# Substitutions in a nanobody against a Tctex-1 family protein

The target is a Tctex-1 family protein from Hexamitidae.

Target sequence: MDTIRTEITELARPSAPAKRFDRQKAHEEMKQIVERRLRGRQYDSEDCAKVSKELADEIRAKVRLISDSRFKICVSVTIIGQKGQGIRSENKCYFDADADAELRHVYQNDDIICIANLYAVYYY

Starting nanobody, numbered sequentially along the chain: QVQLQESGGGLVQAGGSLRLSCAASGSISGDYLLTWYRQAPGKQREWVATMLSGGTTYYASSVEGRFTLSRDNAKNTVYLQMNSLKPEDTAVYYCNLELSSGSYWGQGTQVTVSS

Predicted structure:
């Protein structure tokens, strides 16, 4: 006597993004954007305030183009003048490890340090 | 598939002006970034300016205040108005259009600024 197999189907519940977040491509784009803007730049408080906002906008816009439309993308850019000080900066994200992503790029020259963080959160 | 055609380059005396055009053919829908780059002989390609699909513009420090991006959506064309030109602006200027479908480049237009 064969056992009747009962299947339980969970319909209408998305399990993952249709297009996985491409960490490598997004990091390379973030690196290129940051480095082309900051190469040779010296620290100036007003100028760096403007540039940090523009970097965040451009990084978000570029990474959005290569990502599934259901990703929320947040970008944080910090520019610090190098004066011989130390700095430690850490992120801790409580994410869906299969869908969500966090990226970081650190750029420095003799005069500045730039820390760019990107957070991609998939919403179902 | 999108094709880009740059135009408007040429020879101009220092202090003069030129307007470059980047005309797109083909279907464009959704968000984009349009970027002008330039490359002088023997140098690395240099970023000049970027326009987002929402209209926001950004400029390299070397051109800010002298160059202005604008667009005509009916013609699918972005313009780079270049004023107060200097000999160091001499380069081949390339437009790049980035869409979700890919990155597209024009063939470039020569700008030469004589002193």
């Amino acid at each position: 006597m064969d056992t009747i197999r009962t299947e339980i189907t969970e319909l209408a519940r998305p399990s993952a993004p249709a297009k996985r977040f491409d960490r490598q491509k997004a990091h390379e784009e973030m690196k290129q954007i940051v480095e082309r803007r900051l190469r040779g730049r010296q620290y100036d408080s007003e100028d760096c305030a403007k540039v940090s906002k523009e970097l965040a906008d451009e990084i978000r816009a570029k990474v959005r183009l290569i990502s599934d439309s259901r990703f929320k993308i947040c970008v944080s850019v910090t520019i610090i003048g190098q004066k011989g000080q130390g700095i430690r900066s850490e992120n801790k994200c409580y994410f869906d490890a299969d869908a969500d992503a966090e990226l970081r790029h650190v750029y420095q020259n003799d005069d500045i340090i730039c820390i760019a963080n990107l957070y991609a959160v998939y919403y179902y | 598939q999108v094709q880009l055609q740059e135009s408007g380059g040429g020879l101009v005396q220092a202090g003069g002006s030129l307007r470059l055009s980047c005309a797109a053919s083909g279907s464009i829908s959704g968000d984009y970034l349009l970027t002008w780059y330039r490359q002088a002989p023997g140098k690395q390609r240099e970023w000049v300016a970027t326009m987002l699909s929402g209209g926001t513009t950004y400029y390299a420090s070397s051109v800010e205040g002298r160059f202005t991006l604008s667009r005509d959506n009916a013609k699918n064309t972005v313009y780079l108005q270049m004023n107060s030109l200097k000999p160091e602006d001499t380069a081949v200027y390339y437009c790049n259009l980035e869409l979700s479908s890919g990155s597209y480049w024009g063939q470039g237009t020569q700008v030469t600024v004589s002193s």

All structures and outcomes here are computed, with each effect judged by comparing predicted interfaces, and nothing has been measured.

## L52→S

With L52→S in CDR2, the variant comes out far behind the starting design in the prediction. The leucine rests against the target's A61, and with serine the model finds no reliable docking position. Covering a small helical alanine probably takes more nonpolar bulk than serine offers.

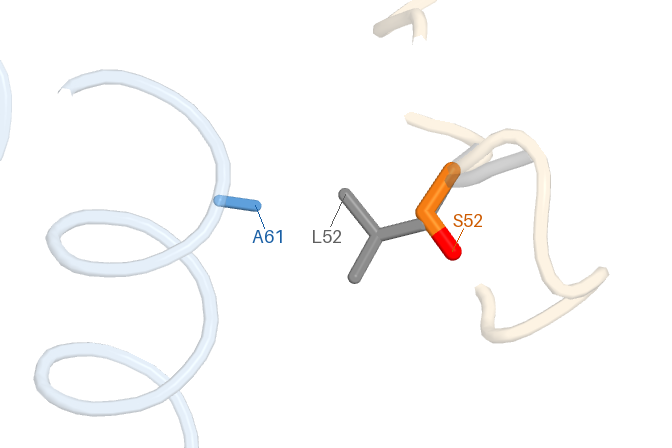
L52→S near target A61, overlaid on the earlier pose, with the old side chain gray, the new one orange and target residues blue. Only one of the repeated predictions is pictured each time, with dashes for its possible hydrogen bonds; only those that persist from model to model count as bonds in the text.

## T50→D

T50→D, also in CDR2, is expected to make a much weaker binder. Threonine only grazes the target's R36 and E58, yet aspartate leaves the pose uncertain. A negative charge might suit the arginine, but repulsion from the glutamate or the cost of shedding water may outweigh that.

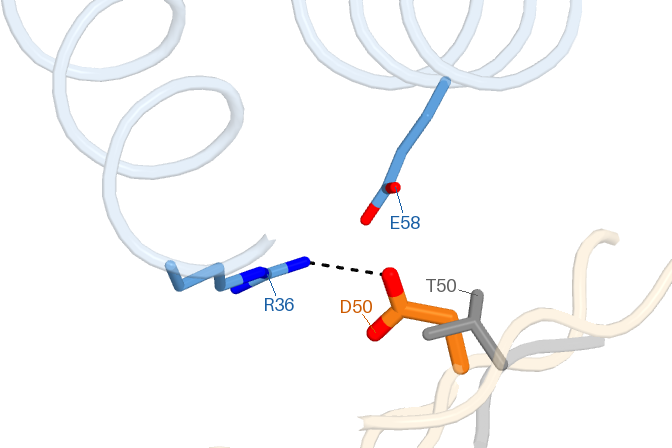
T50→D with target R36 and E58.

## Y32→M

In CDR1, Y32→M comes out behind in the prediction. Tyrosine and methionine both just brush the target's L65, so the contacts do not explain the loss.

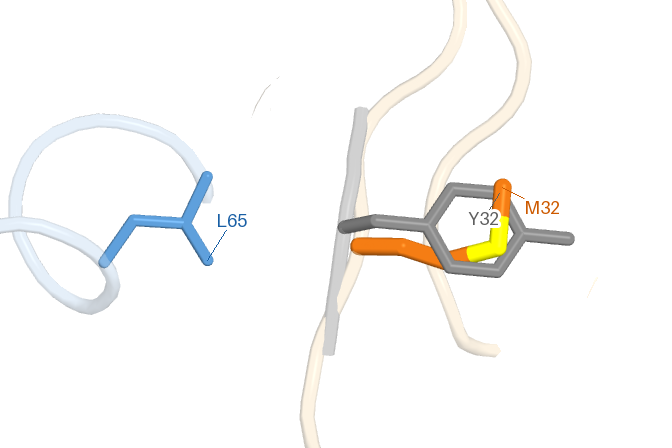
Y32→M beside target L65.

## L99→V

The prediction puts L99→V, in CDR3, about level with the starting design. Either side chain makes only glancing contact with target L65, so trimming this hydrophobic residue seems to cost little. The starting design remains the current lead.

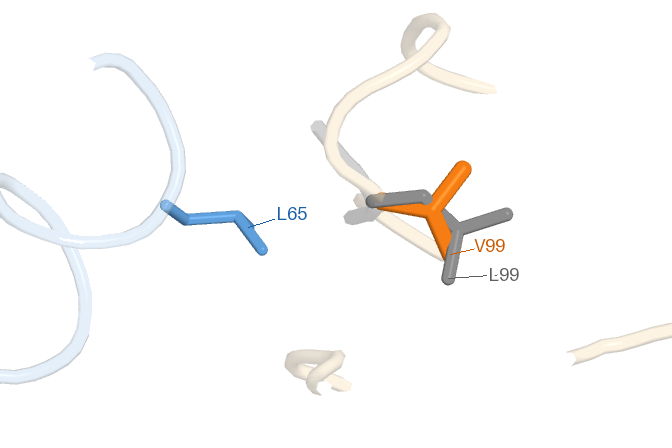
L99→V beside target L65.

## L33→W

A much weaker binder is expected from L33→W in CDR1. Leucine nestles against A61, K62 and L65 on a target helix, while the tryptophan variant cannot be placed with confidence. The large, rigid ring is probably too much for this patch.

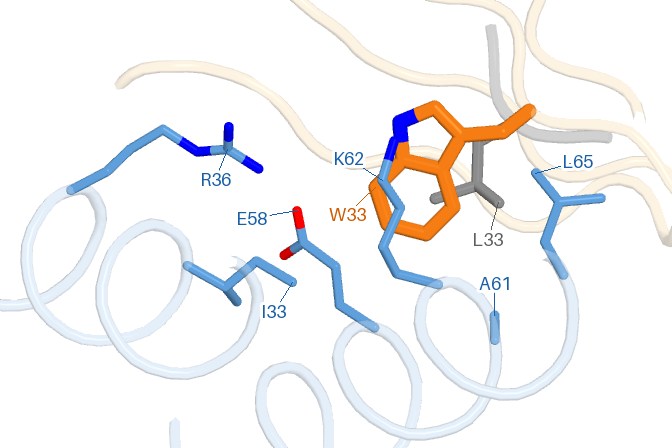
L33→W with target residues including A61, K62 and L65.

## D31→F

D31→F, in the same loop, falls far behind in the prediction. The aspartate forms a salt bridge with the target's R64, and phenylalanine yields no dependable pose. Losing that charge pair is a likely cause.

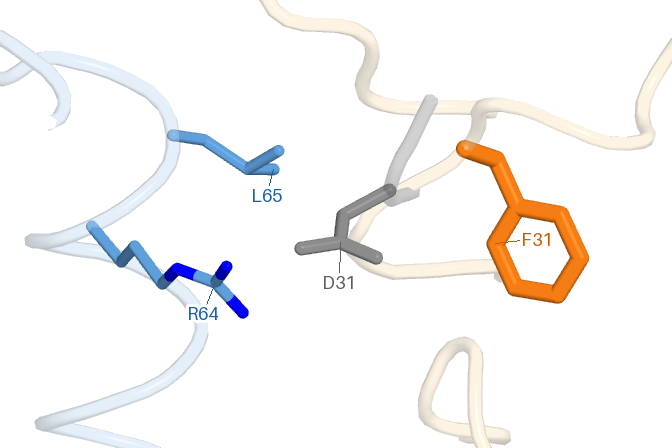
D31→F overlaid on the earlier pose, with target R64 and L65.

## Y32→P

Y32→P is expected to bind much more weakly than the current lead. Tyrosine's contact with target L65 is slight, but with proline the docking becomes uncertain. Proline restricts the backbone, so the trouble may lie in the shape of CDR1.

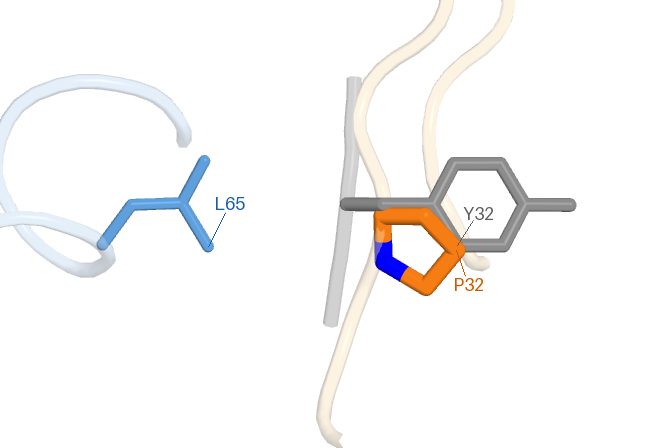
Y32→P overlaid on the earlier pose, near target L65.

## S100→N

In CDR3, S100→N comes out well behind in the prediction, by a large margin. Serine hardly reaches the target's L65, whereas asparagine hydrogen-bonds to its backbone. The contacts leave this loss unexplained, and an added hydrogen bond evidently does not guarantee a better design.

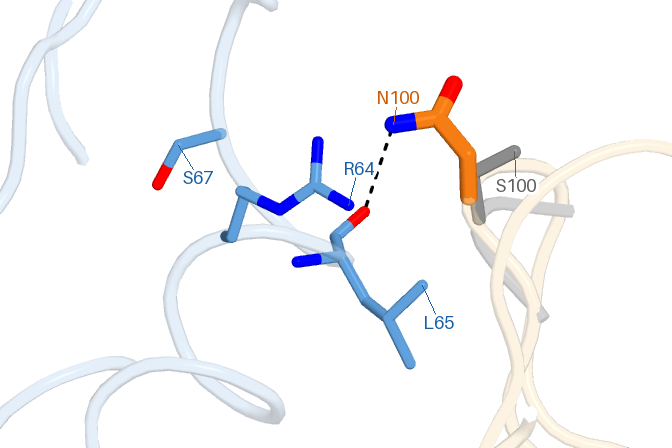
S100→N with target R64, L65 and S67.

## S100→R

S100→R comes out ahead in the prediction and becomes the current lead. Where serine merely skimmed target L65, arginine lies against L65 and S69 and hydrogen-bonds to the backbone of R64 and S67.

Here a target helix gives way to a loop, and such places often expose backbone carbonyls. Arginine's reach and hydrogen-bond donors probably suit the spot well enough to offset the nearby positive charge of R64.

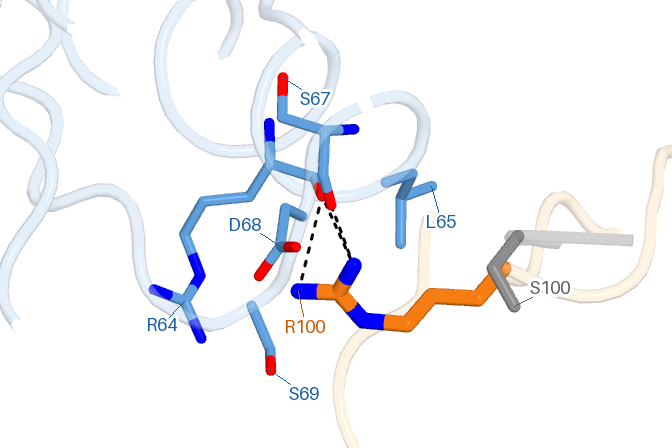
S100→R with target R64, L65, S67, D68 and S69.

## Y32→G

Made on the new lead, Y32→G is expected to be a much weaker binder. Glycine keeps no consistent contact with the target, losing tyrosine's light touch on L65, and the nanobody's R100 also stops packing against that leucine. A more flexible CDR1 may unsettle neighboring parts of the interface.

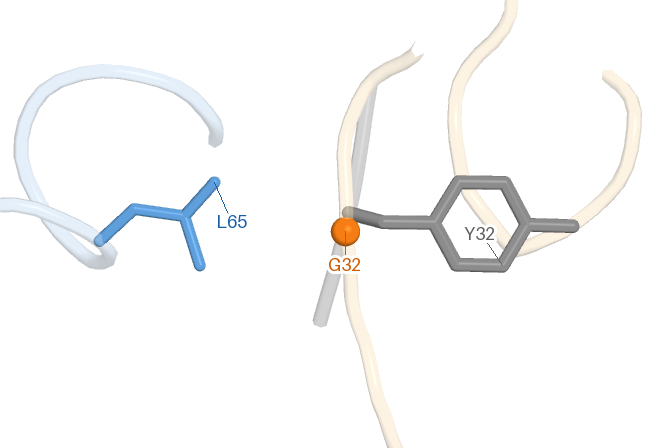
Y32→G near target L65.

## Y58→D

A stronger binder is expected from Y58→D in CDR2, and it takes over as the current lead, with R100 retained. Tyrosine lay against the target's E54 and E58. Aspartate packs against E58 and R37 and forms a salt bridge with R37, although it sits close to the negative charges of E54 and E58.

Other contacts shift too. The nanobody's T50 gains a hydrogen bond to target R36, L52 meets E58, and T56 meets E54. Meanwhile its W47 loses contact with target R37, its E64 loses a salt bridge with K50, and R100 no longer packs against L65. The new charge pair and the resettled CDR2 plausibly outweigh these costs.

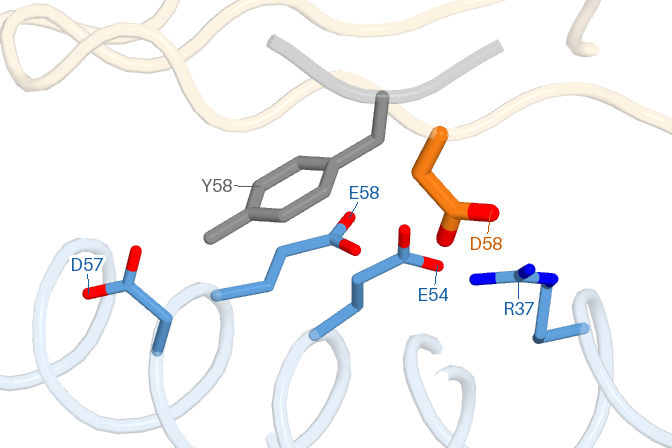
Y58→D with target R37, E54, D57 and E58.

## E98→K and R100→D

Together, the CDR3 substitutions E98→K and R100→D land far behind in the prediction. E98 had a salt bridge with the target's K62, and R100 gripped the backbone of R64 and S67. With both charges reversed, no trustworthy pose emerges. Lysine could repel K62, and aspartate cannot donate arginine's hydrogen bonds, but this variant does not separate the two effects.

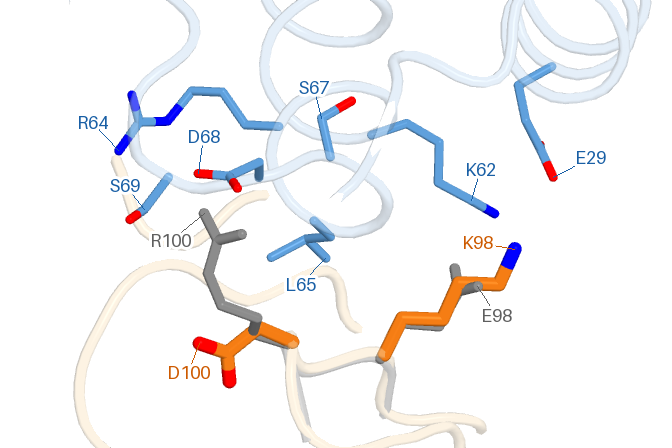
E98→K and R100→D overlaid on the earlier pose, with target residues including K62, R64 and S67.

## L33→R

L33→R is expected to be a far weaker binder. Leucine's fit against target A61, K62 and L65 gives way to an uncertain pose. Arginine would bring a long, positive side chain into a largely nonpolar contact next to a lysine, probably a poor match in both size and charge.

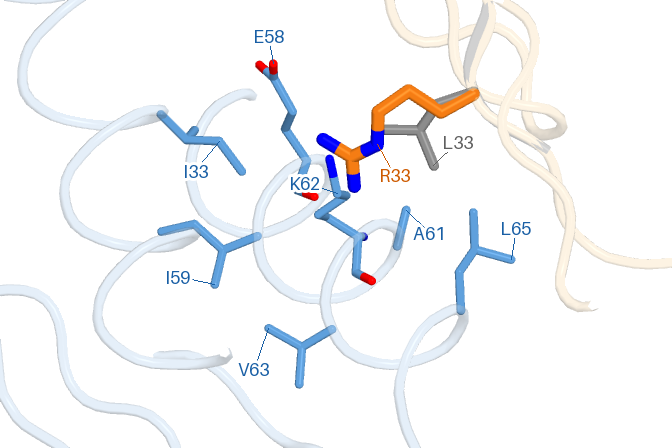
L33→R overlaid on the earlier pose, with target residues including A61, K62 and L65.

## L33→D

With L33→D, the variant trails far behind in the prediction and cannot be docked reliably. Aspartate might in principle pair with target K62, but it cannot replace leucine's hydrophobic cover of A61 and L65. Taken with tryptophan and arginine, this suggests the position needs a nonpolar side chain of moderate size.

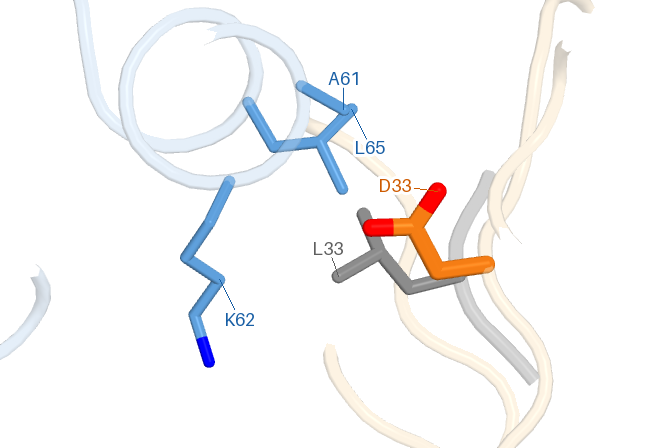
L33→D overlaid on the earlier pose, with target A61, K62 and L65.

## Y32→I

The prediction places Y32→I far behind the current lead. Tyrosine's faint contact with target L65 is replaced by an unresolved pose. Methionine, proline, glycine and isoleucine all fare worse here, which suggests that the aromatic ring supports the shape of CDR1, though the target contacts cannot confirm it.

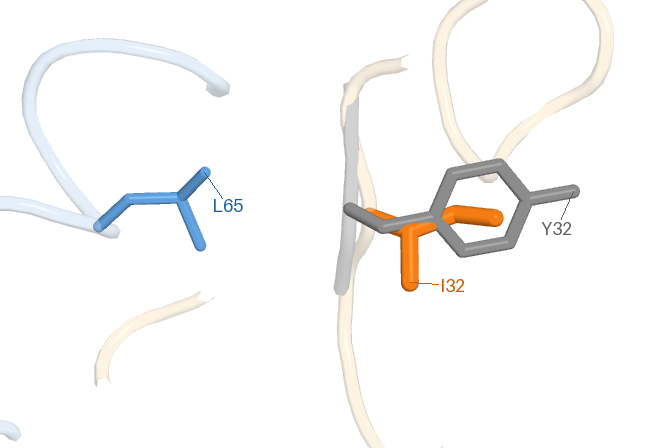
Y32→I overlaid on the earlier pose, near target L65.

## L33→I and E98→D

Combining L33→I in CDR1 with E98→D in CDR3 gives a variant that comes out ahead in the prediction, and both are carried into the current lead. Isoleucine covers the same target residues as leucine: A61, K62 and L65. The shorter aspartate keeps the salt bridge with K62 but gives up glutamate's packing against it. In the framework, W47 regains contact with target R37.

Both substitutions preserve the chemistry while adjusting the shape, which may let the surfaces fit better. Neither is tested alone, so the gain belongs to the pair.

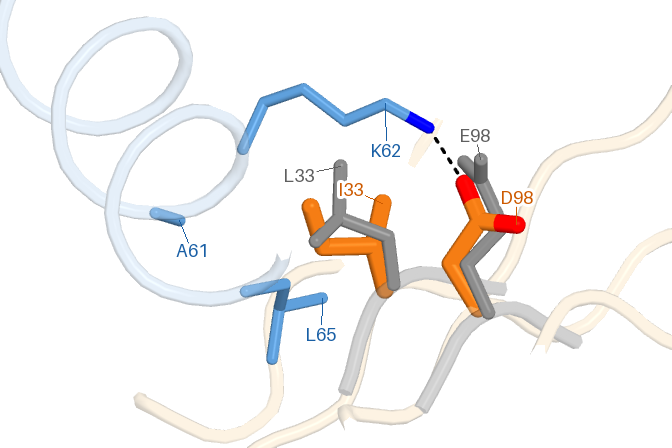
L33→I and E98→D with target A61, K62 and L65.

## D31→Y

D31→Y is expected to weaken binding greatly. Tyrosine packs against target A61 and L65, but the salt bridge with R64 disappears, and the nanobody's T56 loses its packing against target D57. As with phenylalanine, an aromatic ring seems a poor exchange for the charge pair.

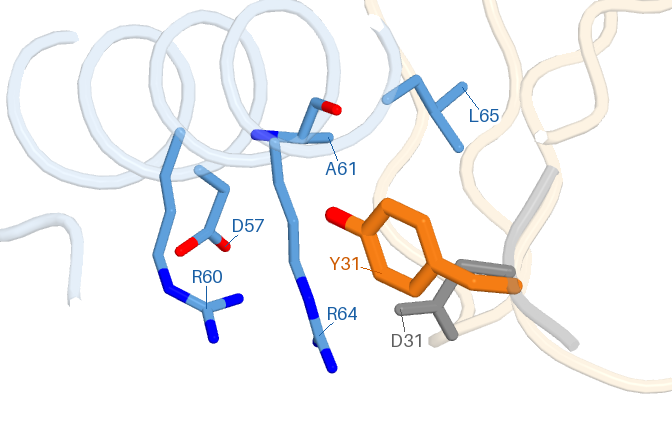
D31→Y with target residues including A61, R64 and L65.

## R100→D

On its own, R100→D comes out far behind in the prediction. Arginine hydrogen-bonded to the backbone of target R64 and S67 and rested against S69, while aspartate gives no convincing pose. It is short, lacks the donors and may be repelled by target D68. This substitution could account for the earlier double charge reversal's result, leaving the effect of E98→K unknown.

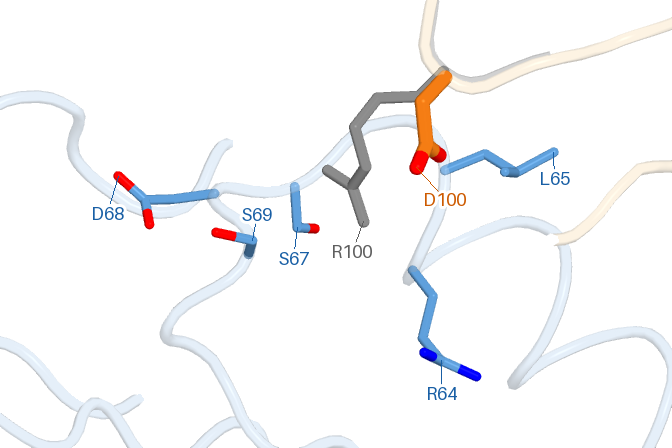
R100→D overlaid on the earlier pose, with target R64, L65, S67, D68 and S69.

## The final design

The best design overall carries L33→I, Y58→D, E98→D and S100→R. It comes out far ahead of the starting nanobody in the prediction, and its interface is modelled with confidence.

Final sequence: QVQLQESGGGLVQAGGSLRLSCAASGSISGDYILTWYRQAPGKQREWVATMLSGGTTDYASSVEGRFTLSRDNAKNTVYLQMNSLKPEDTAVYYCNLDLRSGSYWGQGTQVTVSS

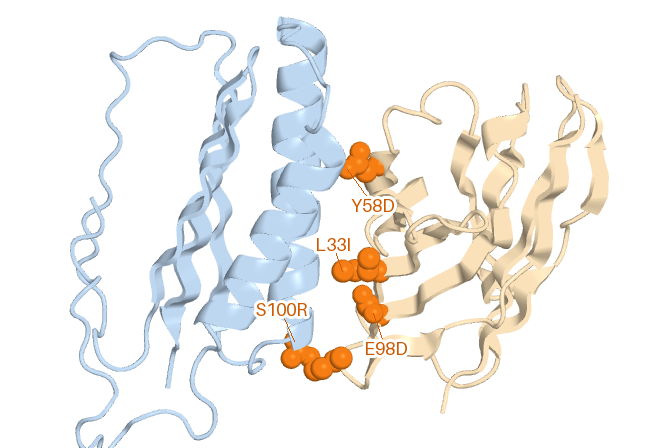
The whole final complex, with the target pale blue, the nanobody pale orange and side chains that differ from the start as orange spheres.

## What this target wants from a binder

The predictions favor a compact hydrophobic contact surrounded by well-placed charges. At nanobody position 33, isoleucine or leucine covers the target's A61, K62 and L65, and L52 adds nonpolar packing against A61 nearby. Acidic side chains meet the target's basic ones: D31 pairs with R64, D58 with R37, and D98 with K62. At position 100, the predictions prefer arginine, which reaches the target backbone at R64 and S67.

In support, the nanobody's W47 lies against target R36 and R37, T50 hydrogen-bonds to R36, T56 hydrogen-bonds to D57, and framework E64 pairs with R41. Tyrosine is favored at position 32 despite its minimal contact, while position 99 accepts leucine or valine.

The predictions argue against bulky or charged residues at 33, aromatics at 31, serine at 52, and asparagine or aspartate at 100. They also discourage adding negative charge indiscriminately: aspartate is favored at 58, where it reaches R37, but strongly disfavored at 50, even with R36 close by.